Scientist: The target is Migration and invasion enhancer 1 from Tephritidae: MENLNKISTAMGKSIQVDVEHCGLCAAHARQCRSLQKYIMNEQPDTDLVCRAGRRGSFEVVINGMLVHSKLQTQAFPSQDDILQRVKNVQAGLPPNYIKAENICTLM

The starting design is a minibinder of 91 residues: SLAKKVIKKIISNLSKKELKGLVGENMNADMINYLLEEFLKEMGVDTSDKDAKMDASLDFYEAYPYAILEILREKGYNDLAERLRKEYDLN

Predicted complex (target, then binder):
């Protein structure tokens, strides 16, 4: 009980990513599984769950905060963008936080 | 495929109205998620193993539209079956 619980409590934030995706088109499920594998391999403390939802949806929510909407943008998210948002939240930052050097990639 | 046969077994007793609810514009996501859970049970998937659960869930979604298409055809709901086939470019 005691020492393992203390170590687990001290390890850092638990991140929950919830993805609502269209339940009929296998392409949406494939996108969600691919994102899940990528995010969880890069951030093992992150749990990503795929769930069928509205037609045409691919809505990514991190700890209750919506970070991408295919219903609004009509595009799947960049996996690297989602990963960066997970890293931001894990560091205690807002999901949309942008470092100065990232801004310098504007050409 | 085994996944398709299992899904067909699960949905074989659904009414026409229920089948329409799985594929229509206002898709019944609660029913789809329920059918996924039934599929995982029938396949004997250890849902405490997250990788196994997600791989089997993908198997469900890969087979699911074809299972519906076959059931619609078998029940003689040919207009609905053809709309599904065209909308999702199924064979």
């Amino acid at each position: 009980m005691e020492n393992l619980n203390k170590i687990s409590t001290a390890m850092g934030k638990s991140i929950q990513v919830d993805v609502e995706h269209c339940g009929l088109c296998a392409a949406h499920a494939r996108q969600c599984r691919s994102l899940q594998k990528y995010i969880m391999n890069e951030q093992p403390d992150t749990d990503l769950v795929c769930r069928a939802g509205r037609r045409g949806s691919f809505e990514v929510v991190i700890n209750g905060m919506l970070v991408h909407s295919k219903l609004q943008t009509q595009a799947f998210p960049s996996q690297d963008d989602i990963l960066q948002r997970v890293k931001n939240v894990q560091a205690g930052l807002p999901p949309n936080y942008i470092k100065a050097e990232n801004i310098c990639t504007l050409m | 495929s085994l996944a398709k046969k299992v899904i067909k077994k699960i949905i074989s007793n659904l009414s026409k109205k229920e089948l329409k609810g799985l594929v229509g514009e206002n898709m019944n996501a609660d029913m789809i998620n329920y059918l996924l859970e039934e599929f995982l049970k029938e396949m004997g998937v250890d849902t405490s193993d997250k990788d196994a659960k997600m791989d089997a869930s993908l198997d469900f979604y890969e087979a699911y539209p074809y299972a519906i298409l076959e059931i619609l055809r078998e029940k003689g709901y040919n207009d609905l079956a053809e709309r599904l086939r065209k909308e999702y470019d199924l064979n």

Where do they meet?

Colleague: All the structures and binding effects here are computed, not measured. The site includes a target loop carrying G23, L24 and C25, a helix presenting R30 and R33, and a strand with R51 and A52 that leads into a loop containing R55. The binder's helix 4 lays hydrophobic and acidic side chains along the target helix, and its helix 3 meets the strand. Binder V23, M27, Y64 and Y88 gather around target L24.

Scientist: What does E25D do, in the binder loop before helix 3?

Colleague: Predicted binding is essentially unchanged. The glutamate only grazes target R55, while the shorter aspartate forms a salt bridge with it, and binder D30 gains another with target R51. These added charge pairs bring no clear benefit, so the starting design remains the running best.

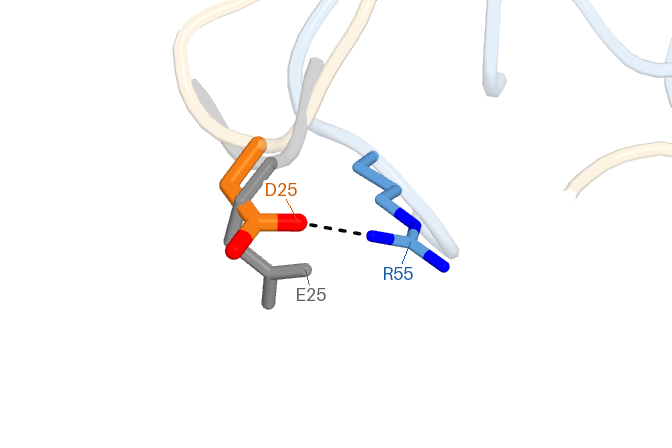
E25D beside target R55, with the old side chain in gray, the new one in orange and the target in blue. Throughout, dashed lines are the polar contacts of just the one model drawn; the text goes by what most predictions agree on, which may be fewer bonds.

Scientist: And D55M, in helix 4?

Colleague: That mutant ranks far lower. Binder D55 forms a salt bridge with target R33, and with neutral methionine in its place, the binder has no reliably predicted position on the target. Losing the charge pair is a likely cause.

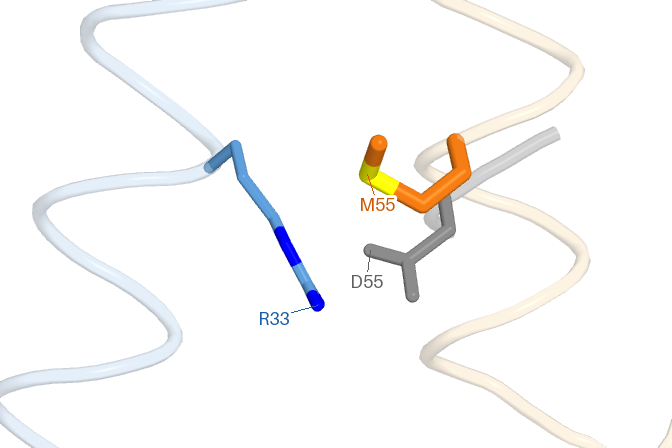
Binder mutation D55M, shown with target R33.

Scientist: What about E62Q, farther along that helix?

Colleague: Predicted affinity falls. Binder E62 rests against target A26 and R30 and pairs with the arginine's charge. Glutamine has a similar shape but is neutral, and it only skims both residues, which suggests that the charge holds this contact together. Binder V23 also loses target L24, and binder Y61 loses target A52.

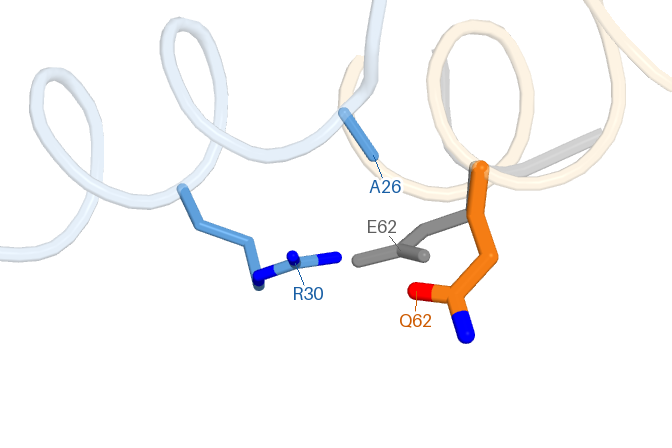
E62Q with target A26 and R30.

Scientist: How does N33S fare, in helix 3?

Colleague: Predicted binding is sharply reduced. Binder N33 lies against target R51 and A52 and hydrogen-bonds to the A52 backbone. With serine, no dependable model of the complex emerges. Serine can form hydrogen bonds too, but it may be too short to reach the strand.

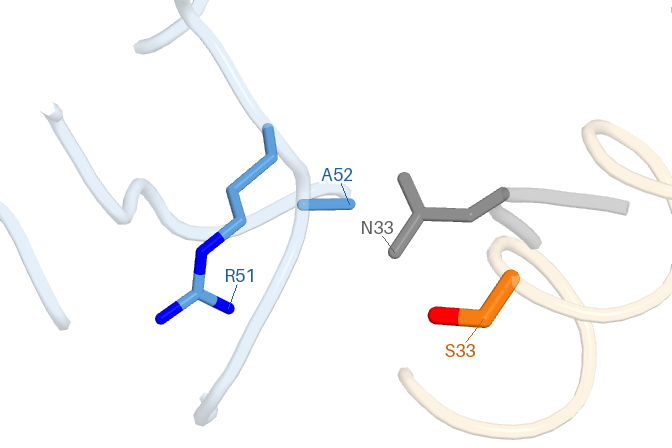
N33S with target R51 and A52.

Scientist: What happens with E87G, in helix 5?

Colleague: It ranks about level with the running best and is not kept. Glycine gives up the salt bridge to target R55. Binder Y61 trades target A52 for A26, and binder V23 slips off target L24. This charge pair seems dispensable, perhaps because water competes well for an arginine on a loop.

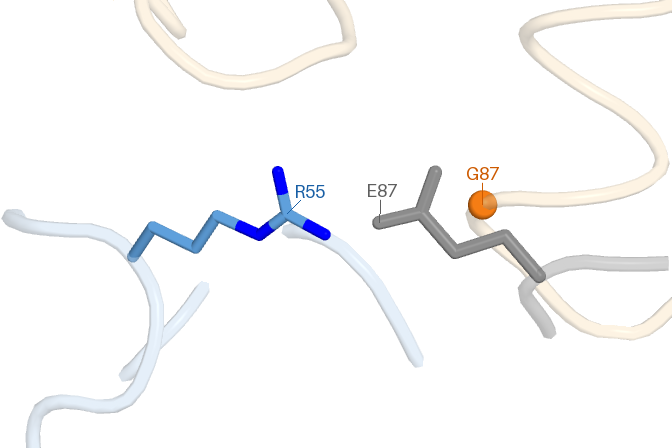
E87G with target R55.

Scientist: And A29G, in the binder's helix 3?

Colleague: Predicted affinity rises, and this mutant becomes the running best. The alanine sits against target G53, whereas glycine just brushes target A52 and G53. Binder N33 loses its contact with target R51, and binder Y61 with target A52. The contacts don't explain the gain, though a change in backbone freedom might contribute.

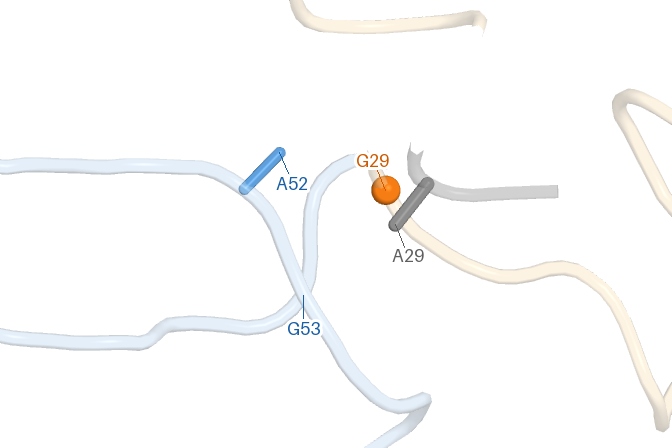
Binder mutation A29G with target A52 and G53.

Scientist: With A29G in place, what does L58D do in helix 4?

Colleague: It is expected to hurt. The leucine covers target A29 and R30, while aspartate instead contacts target R33 and forms a salt bridge there. Meanwhile, binder D51 loses its own bridge to that arginine, and binder M54 loses target C50. The mutant apparently sacrifices nonpolar packing only to exchange one charge pair for another.

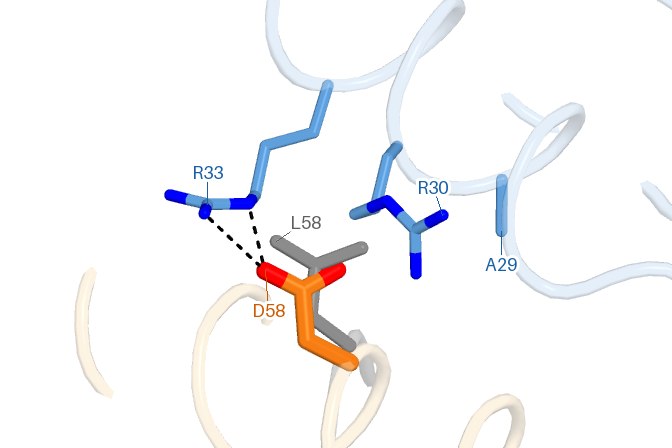
L58D with target A29, R30 and R33.

Scientist: How about Y61Q, on the same helix?

Colleague: Predicted affinity decreases steeply. The tyrosine fits against target H21, G23 and A29, and the glutamine mutant cannot be placed on the target with confidence. A broad aromatic ring probably supplies a packing surface that a flexible amide cannot.

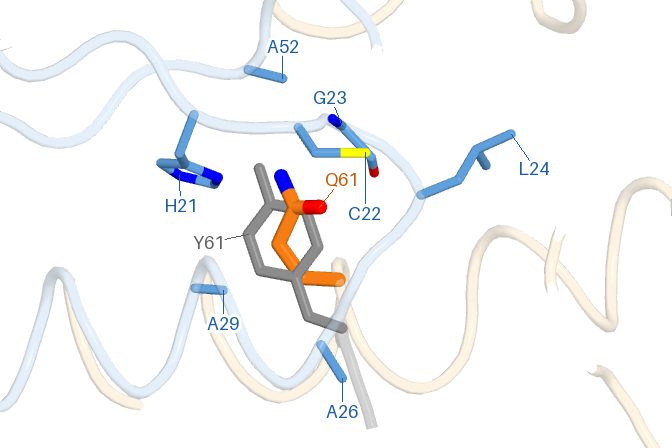
Y61Q among target residues including H21, G23 and A29.

Scientist: What comes of M27T, in the loop before helix 3?

Colleague: The ranking hardly moves, so methionine stays. It reaches target L24, while the shorter threonine makes only glancing contact with target G53, R54 and R55. Binder Y61 regains target A52, and binder Y88 loses target C25, so the changes may offset each other.

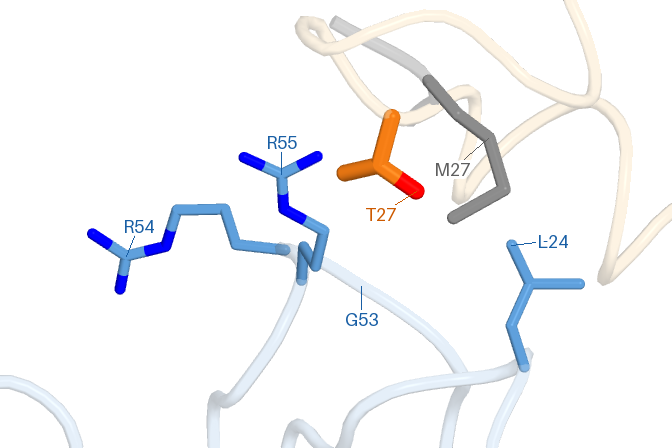
M27T with target L24, G53, R54 and R55.

Scientist: And Y88W, in helix 5?

Colleague: Predicted binding stays about the same, and tyrosine is retained. It lies against target L24 and C25, whereas tryptophan scarcely reaches L24. Binder Y61 picks up target A26. The larger ring offers no apparent advantage here.

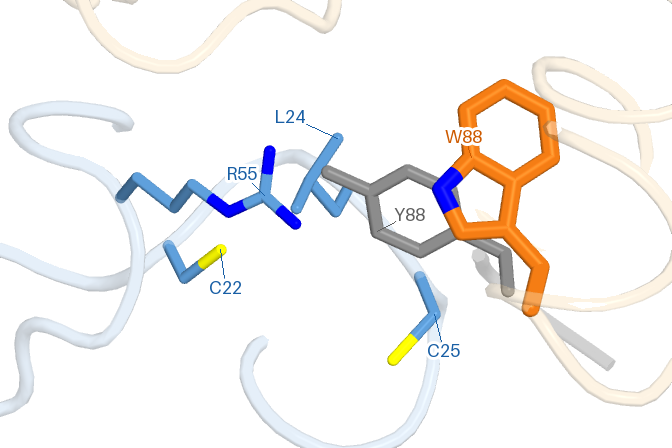
Y88W with target C22, L24, C25 and R55.

Scientist: What does L22F do, in helix 2?

Colleague: Predicted binding is improved, making A29G+L22F the running best. The leucine touches target L24 only lightly, and phenylalanine has no consistent target contact in this model. Elsewhere, binder Y61 gains target A26, binder Y64 hydrogen-bonds to the backbone of target G23, and binder Y88 loses target C25. The ring may act indirectly by adjusting the binder's own packing, but its contacts don't settle that.

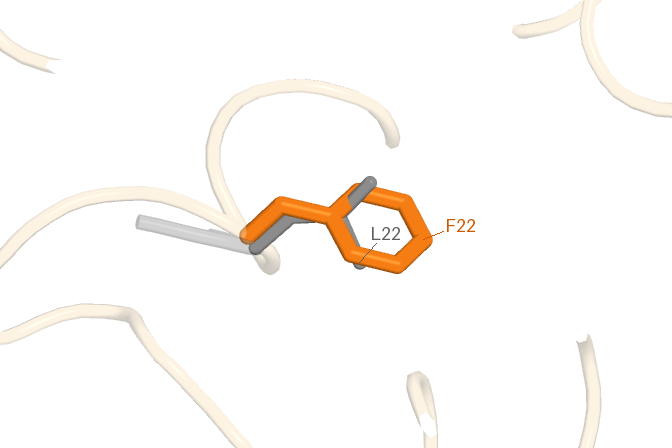
L22F, with no target residue near enough to be drawn.

Scientist: On that background, how does Y64L in helix 4 compare?

Colleague: It ranks higher, so the running best is now A29G+L22F+Y64L. Leucine replaces the tyrosine's hydrogen bond to target G23 with packing against target L24. Binder I32 also reaches L24, binder Y61 gains target G23, and binder Y88 recovers target C25, although binder Y61 and E62 both lose target A26. A snugger hydrophobic fit around this target loop plausibly outweighs the lost bond.

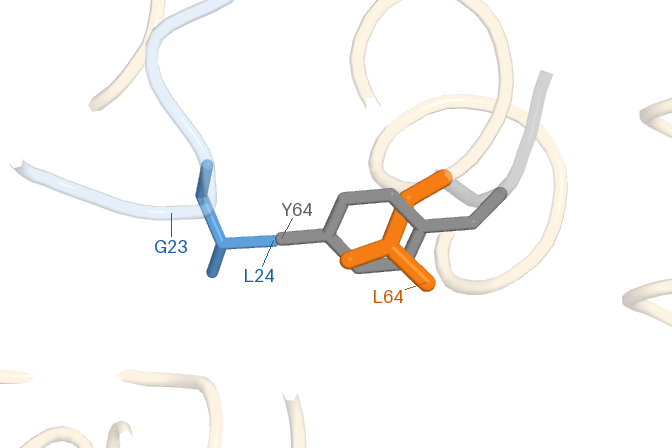
Y64L with target G23 and L24.

Scientist: What about N28S, in the loop just before helix 3?

Colleague: Predicted affinity holds roughly steady, and the mutation is left out. Asparagine has no lasting contact with the target, and serine merely grazes target G53, so little seems to be at stake.

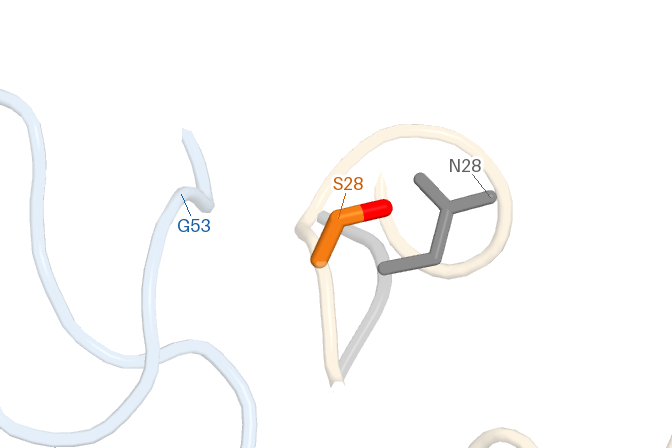
N28S with target G53.

Scientist: And D55W, back in helix 4?

Colleague: Predicted affinity decreases. The salt bridge to target R33 disappears, and tryptophan finds no stable contact to replace it. Both methionine and tryptophan rank below aspartate here, which points to a preference for negative charge over hydrophobic bulk.

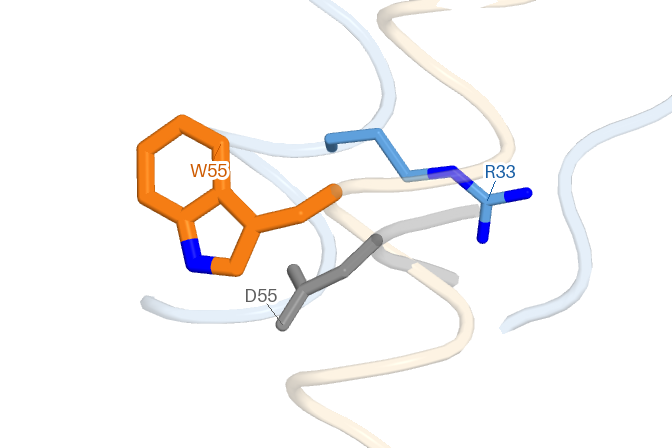
D55W with target R33.

Scientist: How does G29H fare, in helix 3?

Colleague: It ranks about the same as the running best, so glycine stays. Histidine settles against target G53, where glycine has only faint contact with target A52 and G53. Since a much larger residue is tolerated, simply making room is unlikely to explain glycine's advantage over alanine.

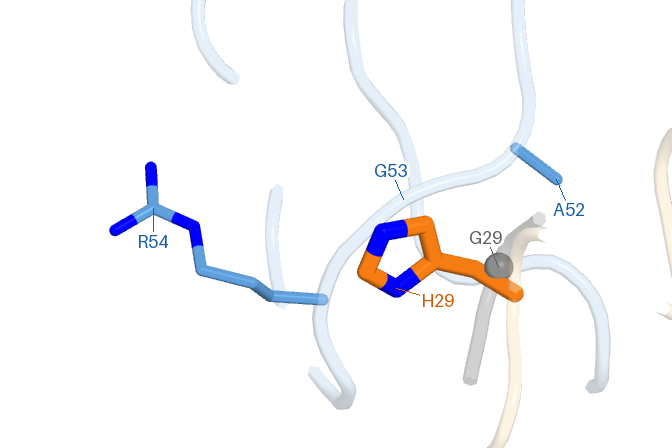
G29H with target A52, G53 and R54.

Scientist: What does G24D do, in the binder loop after helix 2?

Colleague: It leaves predicted binding practically unchanged and is not carried forward. Glycine lightly touches target R55, and aspartate makes no persistent target contact. An acid placed near an arginine does not necessarily pair with it.

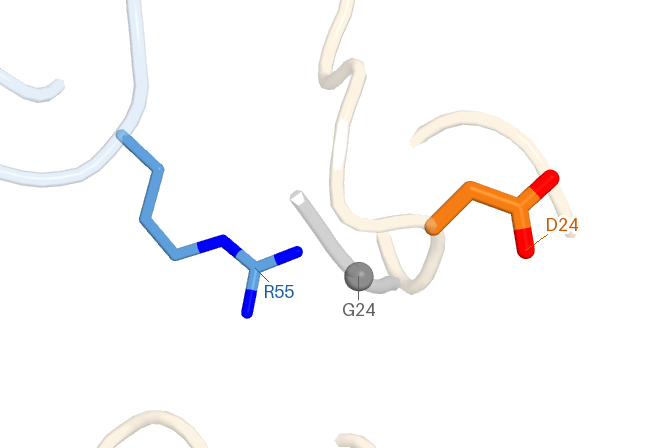
Binder mutation G24D with target R55.

Scientist: Which design is best overall?

Colleague: A29G+L22F+Y64L, which ranks far higher than the start and has a confidently predicted interface. In the model of this design, binder F22 does rest against target L24. The sequence is: SLAKKVIKKIISNLSKKELKGFVGENMNGDMINYLLEEFLKEMGVDTSDKDAKMDASLDFYEALPYAILEILREKGYNDLAERLRKEYDLN

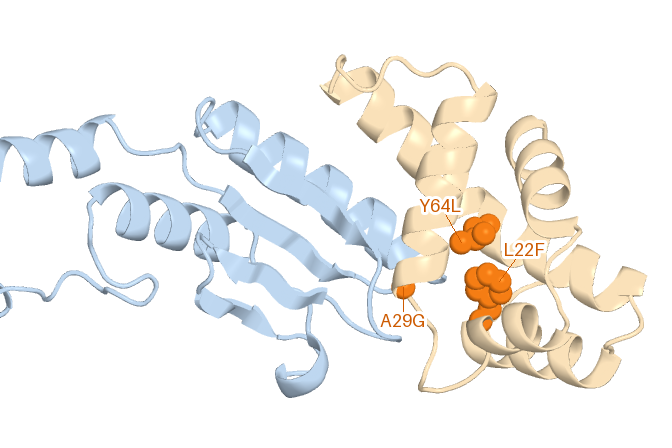
The whole final complex, with the target in pale blue, the binder in pale orange and side chains that differ from the start as orange spheres.

Scientist: So what does this target want from a binder?

Colleague: The predictions favor acids facing the arginines on the target helix: binder D55, accompanied by D51, at target R33, and binder E62 at target R30. Alongside those, they favor nonpolar binder L58 over target A29 and R30, and aromatic binder Y61 against target H21, G23 and A29. At the strand, they favor asparagine at binder position 33, reaching the backbone of target A52.

Around target L24, the preferred arrangement is a hydrophobic cluster, with binder F22 and L64 joining M27, I32 and Y88. At binder position 29, glycine ranks above alanine, and histidine does about as well as glycine.

The changes to avoid are removing the charge at binder positions 55 or 62, putting an acid at 58, shortening 33 to serine, and replacing the ring at 61 with an amide. The mutations tried in the binder loop make little predicted difference, as does adding or removing a salt bridge to target R55.